Scientist: The target is a LexA family protein from Erysipelotrichales: MPTSYKEYFANYAKGDSMIGAGINDGDLLVFEKTNVLDNGSIGAFCVDNEEAVCKRIRKSEQGLIMLLPANEKYDPIIVDVENTCFRIVGKLALVISKR

The starting binder is a nanobody: QVQLQESGGGLVMTGGSLRLSCAVSGRSLNGYAIAWFRQAPGKEREFVSGMTGRVGVAYSADSVKDRFTISRDKTKNTVYLQMNSLKPEDTAVYYCAASRVFYAGSDNYDSYYKYWGQGTQVTVSS

This is the structural model for those sequences.
Amino acid sequence: MPTSYKEYFANYAKGDSMIGAGINDGDLLVFEKTNVLDNGSIGAFCVDNEEAVCKRIRKSEQGLIMLLPANEKYDPIIVDVENTCFRIVGKLALVISKR
Amino acid sequence: QVQLQESGGGLVMTGGSLRLSCAVSGRSLNGYAIAWFRQAPGKEREFVSGMTGRVGVAYSADSVKDRFTISRDKTKNTVYLQMNSLKPEDTAVYYCAASRVFYAGSDNYDSYYKYWGQGTQVTVSS
């Protein structure tokens, strides 16, 4: 029976856009590599081949993807996947905070 | 390859209204998000309002969301900013900008917009 194989990567959180989800600037974020996320999950995303961002995904009708911050100071990133290169890179698995 | 031309600026009294236009040429606005930014003298450029071209999802800065409305006319390939109840604080050069992705809430996002118009002056007098 083939075993499930999961790969992980880590990156440091930059900024305060996700503080409402318990992610502070400088936290170490561990992501499971995947290109599939459930609606409402926190993940890592590459948009237009830029550096990956950490946001909550909300899938909308008509080919729109919303990448939602967890901070009222910020507004969503809205991606039209019919016109934009968009990749799900990982699913957030663990947040490691500094003391 | 995308070109943006603003129009509709001018002088208006406090409490008045203006409608700005951003004519998009070279490409269909369907492939882009169009956002309005403004810059007052001595201040940093700030996000005002924006929308996705194909679907028409819109967001506006909190300071203007009750007074400004963004819309588009796909047949004219043009985005509009209806500005009502204008205040002296709204005095600025207004720019339209385009990106394939809608980056709302502009404190760190104006560098993500690759295409910019030349700007149109809005002056609100007391």

Where do they meet?

Colleague: Every structure and binding outcome here is a computed prediction, not a measured result. Numbering runs sequentially along each chain, not by an antibody scheme. The binder's CDR3 lies along the target's strand at Ile77 and Ile78 and reaches Val47. CDR2 covers target Leu64 and the acidic Asp80 and Glu82, while CDR1 meets target Asn83.

Scientist: What does Tyr103Trp do in the binder's CDR3?

Colleague: The calculation has no real preference, so the starting design remains the current lead. Either ring rests on target Ile77, and a new contact between binder Tyr112 and target Glu50 brings no clear benefit.

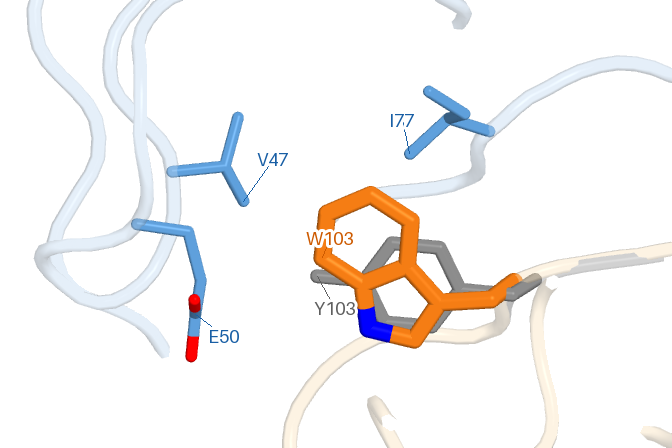
Tyr103Trp, with the old side chain gray, the new one orange, and target Val47, Glu50 and Ile77 blue. Only one of the repeated predictions is pictured each time, with dashes for its possible hydrogen bonds; only those that persist from model to model count as bonds in the text.

Scientist: And Gly31Ser, in CDR1?

Colleague: It comes out about even and is not kept. Serine, like glycine, only grazes target Asn83.

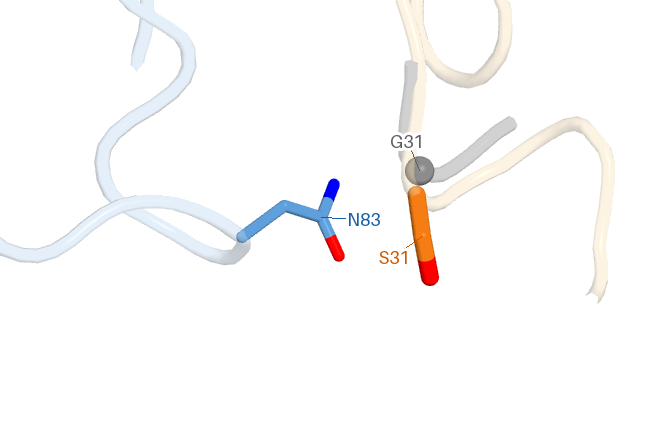
Gly31Ser beside target Asn83.

Scientist: How does Val55Ile fare in CDR2?

Colleague: It is disfavored by the calculation. Both side chains sit against target Gln62 and Leu64, so the contacts don't explain the loss.

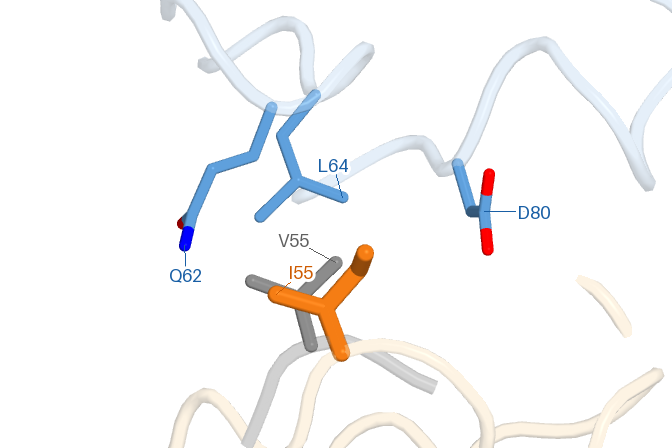
Val55Ile with target Gln62, Leu64 and Asp80.

Scientist: What about Val101Ala, in CDR3?

Colleague: The calculation favors it, making it the current lead. Valine presses on target Val47, whereas alanine just brushes Val47, Ile77, Ile78, Val79 and Thr84. A smaller side chain may let the loop settle more comfortably against the strand.

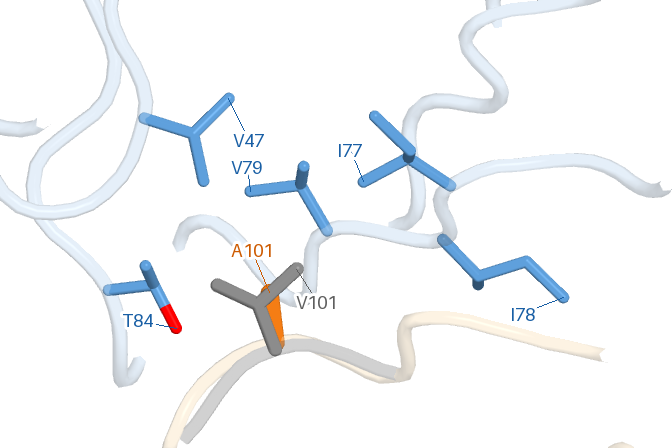
Val101Ala among target Val47, Ile77, Ile78, Val79 and Thr84.

Scientist: Suppose Tyr103Trp and Tyr112Lys are added together.

Colleague: That variant is favored, and both mutations carry forward. Trp103 spans target Val47, Glu50 and Ile77, where tyrosine meets only Ile77. Lys112 keeps its predecessor's contact with target Glu50 and adds a salt bridge. Broader packing and complementary charge could both help, but this pair can't separate them.

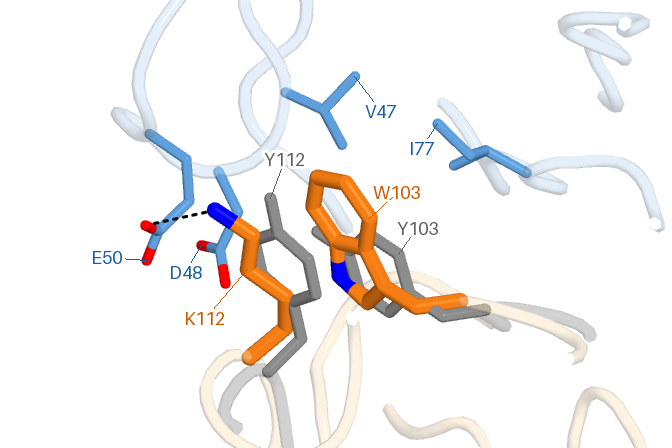
Tyr103Trp and Tyr112Lys with target Val47, Asp48, Glu50 and Ile77.

Scientist: What happens with Val55Thr plus Ala101Val?

Colleague: The calculation strongly disfavors them. The more polar Thr55 keeps target Leu64 but loses Gln62. Val101 presses on target Val47 and Thr84, while binder Arg100 loses its packing against Asp48 and Thr84, and binder Thr52 leaves Ile78. Crowding at 101 would fit the earlier preference for alanine, though threonine may share the blame.

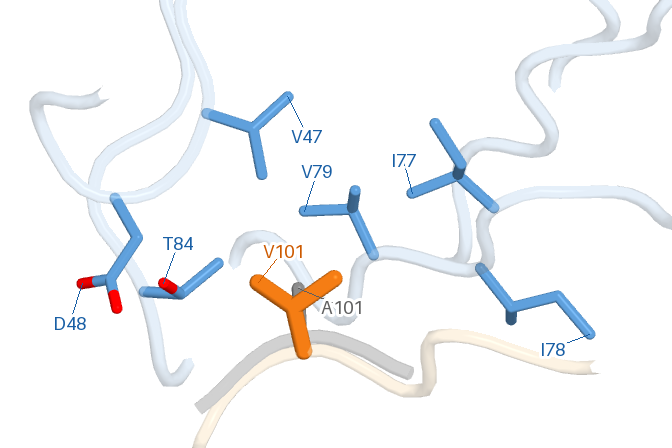
Ala101Val with target Val47, Asp48, Ile78 and Thr84.

Scientist: And Arg100Asn, in CDR3?

Colleague: This one is disfavored. Asparagine retains the packing on target Asp48 and Thr84 and the backbone hydrogen bond to Thr84, even adding a bond to Asn83's backbone. However, binder Trp103 loses target Glu50, and removing a positive charge beside Asp48 may also cost something.

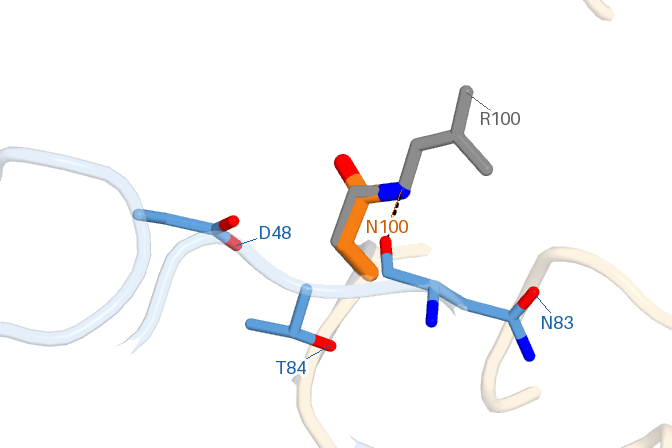
Arg100Asn with target Asp48, Asn83 and Thr84.

Scientist: How about Arg54Gly, Ser106Asn and Lys112Ile at once?

Colleague: They are heavily disfavored, and the model finds no reliable placement for the binder. In the current lead, Arg54 forms salt bridges with target Asp80 and Glu82 and bonds to Gln62's backbone, Lys112 pairs with target Glu50, and Ser106 has no consistent partner. Losing both positive charges is a plausible cause, though neither is isolated.

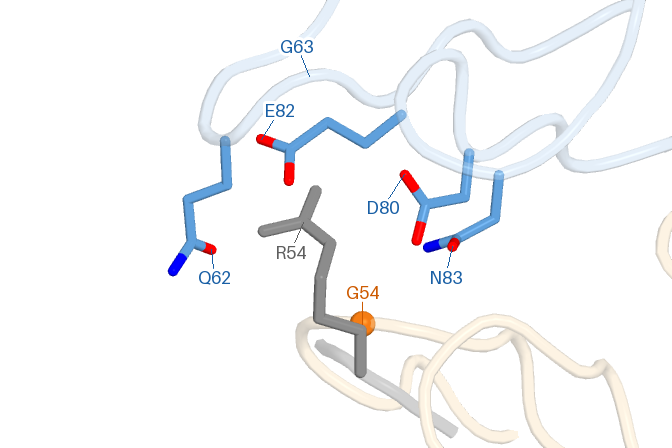
Arg54Gly, overlaid on the earlier design's pose, with target Gln62, Asp80 and Glu82.

Scientist: What of Gly31Ser, Tyr59Leu and Ser106Asn?

Colleague: The calculation favors this trio, which becomes the current lead. Ser31 still only skims target Asn83, and position 106 in CDR3 still lacks a stable contact. In CDR2, Tyr59 touches target Met66, Pro76 and Ile78, while leucine touches just Pro76. These contacts don't account for the gain, and no single mutation can claim it.

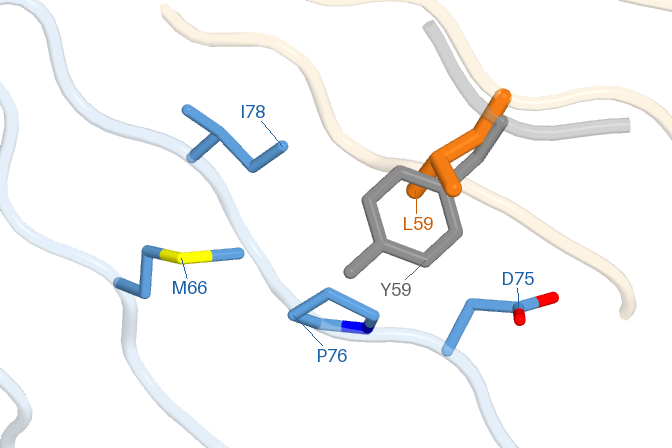
Tyr59Leu with target Met66, Asp75, Pro76 and Ile78.

Scientist: Then Asn30Val, Arg54Ser and Asp107Tyr?

Colleague: That combination is disfavored by a wide margin, with no trustworthy pose. In the current lead, Asn30 makes a backbone hydrogen bond to target Asn83, and Asp107 leans on target Tyr74. Arg54's salt bridges are again removed, which makes that loss a suspect, but the other mutations may contribute.

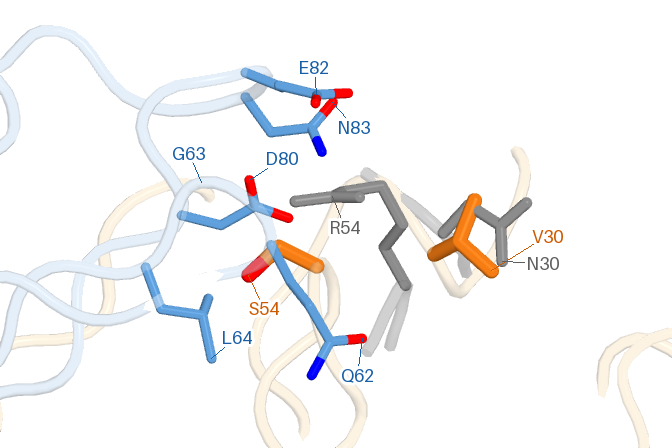
Arg54Ser and Asn30Val, overlaid on the earlier design's pose, with target Gln62, Asp80, Glu82 and Asn83.

Scientist: What does Leu59Asp do alone?

Colleague: The calculation disfavors it. Leucine's packing on target Pro76 gives way to a carboxylate beside target Asp75, where the like charges probably repel. Binder Ala104 also loses its backbone hydrogen bond with Pro76.

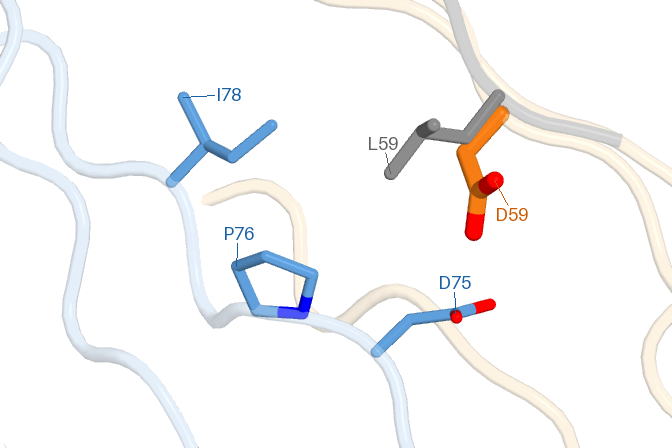
Leu59Asp with target Asp75, Pro76 and Ile78.

Scientist: And the reversal, Trp103Tyr?

Colleague: Going back is disfavored. Tyrosine holds target Ile77 but gives up Val47 and Glu50, and binder Lys112 loses its packing on Glu50. So tryptophan helps here despite being neutral in the starting design, suggesting that its value depends on neighbors such as Ala101 or Lys112.

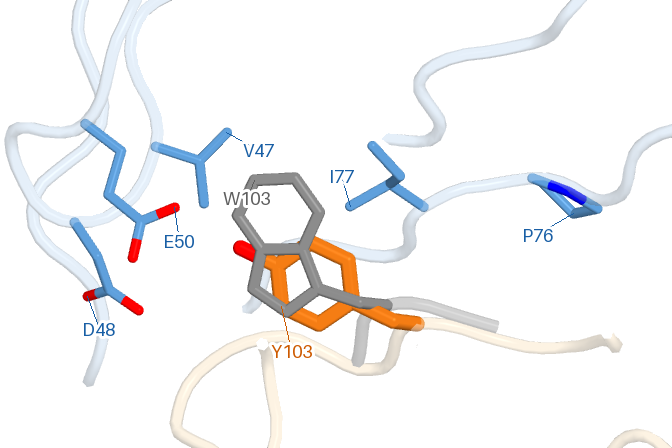
Trp103Tyr with target Val47, Glu50 and Ile77.

Scientist: Next door, what about Ala104Ser?

Colleague: Serine is disfavored by the calculation. Alanine pairs backbone to backbone with target Pro76, and serine replaces that with a different hydrogen bond to Pro76's backbone. Binder Leu59 loses Pro76, although Asn106 gains target Tyr74. The hydroxyl may disturb the loop's alignment.

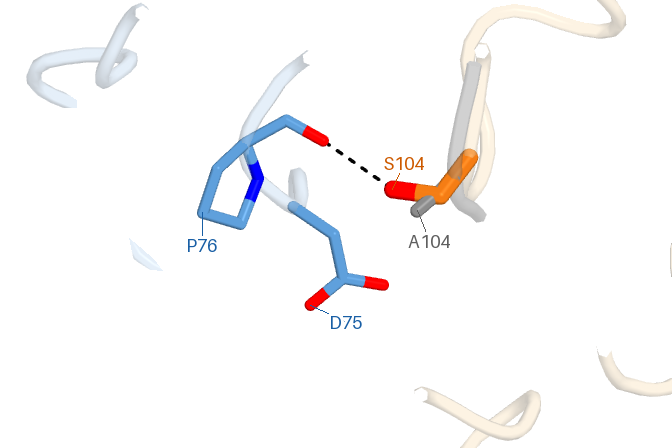
Ala104Ser beside target Asp75 and Pro76.

Scientist: How do Arg54Asn, Phe102Leu and Asp107Val fare?

Colleague: They are strongly disfavored, leaving no dependable model of the complex. The current lead's Phe102 packs against target Ile78 and pairs with its backbone, while Asp107 contacts target Tyr74. Neutral asparagine cannot replace Arg54's salt bridges, a likely problem, although three simultaneous changes leave the cause uncertain.

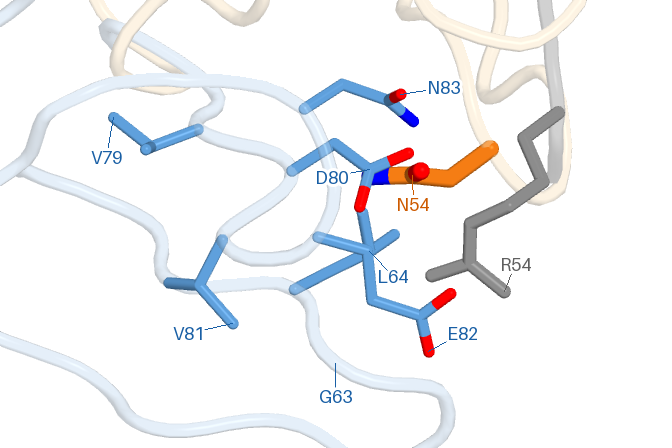
Arg54Asn, overlaid on the earlier design's pose, with target Leu64, Asp80 and Glu82.

Scientist: And Arg100Lys with Phe102Leu?

Colleague: The calculation disfavors the pair. Lys100 preserves the contacts with target Asp48 and Thr84, and Leu102 those with Ile78. Binder Leu59 even gains target Ile78, and Ala101 gains Val79, so the contacts offer no explanation. The flat groups of arginine or phenylalanine may simply fit better.

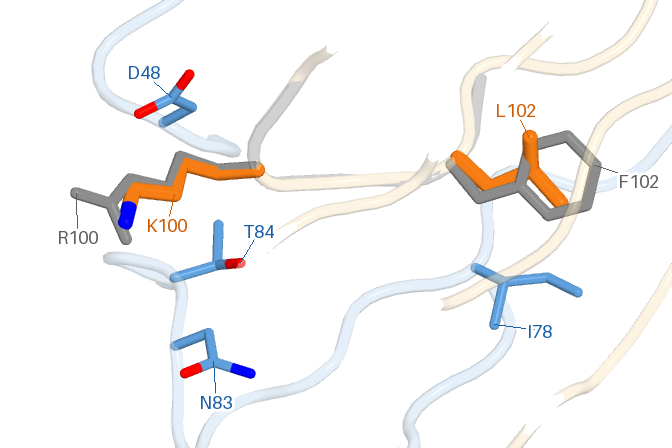
Arg100Lys and Phe102Leu with target Asp48, Ile78, Asn83 and Thr84.

Scientist: What does Asp107Glu give?

Colleague: Roughly a tie, so the current lead stands. The longer glutamate keeps target Tyr74 and reaches Lys55 for a salt bridge. Its extra flexibility or the cost of shedding water may offset that attraction.

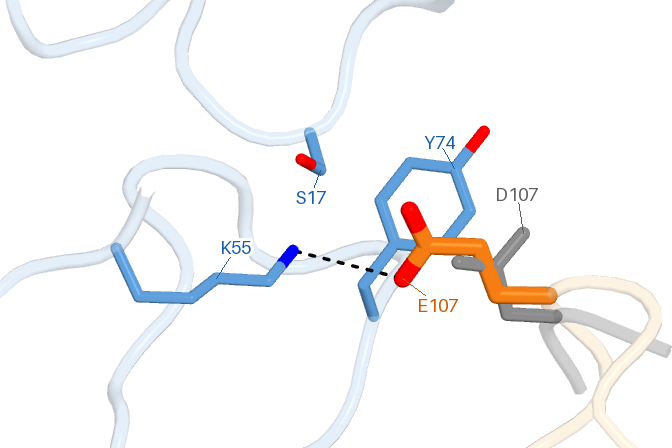
Asp107Glu with target Ser17, Lys55 and Tyr74.

Scientist: Which design is best overall?

Colleague: The one carrying Gly31Ser, Tyr59Leu, Val101Ala, Tyr103Trp, Ser106Asn and Tyr112Lys. The calculation strongly favors it over the start and predicts its interface with confidence. Its sequence is: QVQLQESGGGLVMTGGSLRLSCAVSGRSLNSYAIAWFRQAPGKEREFVSGMTGRVGVALSADSVKDRFTISRDKTKNTVYLQMNSLKPEDTAVYYCAASRAFWAGNDNYDSKYKYWGQGTQVTVSS

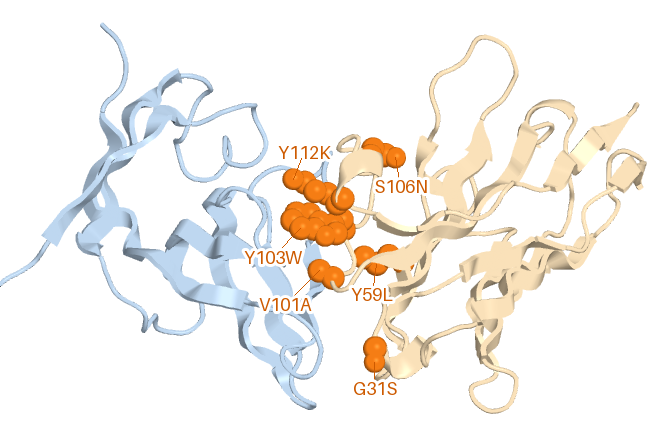
The final complex, with the target pale blue, the binder pale orange, and side chains that differ from the start as orange spheres.

Scientist: So what does this target want from a binder?

Colleague: The predictions favor a hydrophobic center flanked by positive charges. Binder Phe102 and Ala104 pair with the target backbone at Ile78 and Pro76, with a small alanine at 101 and a broad tryptophan at 103 covering target Val47, Glu50 and Ile77. In CDR2, nonpolar Val55 and Val57 cover target Leu64, and Leu59 meets Pro76. Around them, binder Arg54 faces target Asp80 and Glu82, Arg100 lies against Asp48, and Lys112 pairs with Glu50.

They argue against more bulk at binder position 55 or 101, an acid at 59, asparagine at 100 and serine at 104. Keeping Arg54 looks prudent, since every variant lacking it loses a reliable pose, though always alongside other mutations. An added hydrogen bond or salt bridge does not by itself guarantee better predicted binding.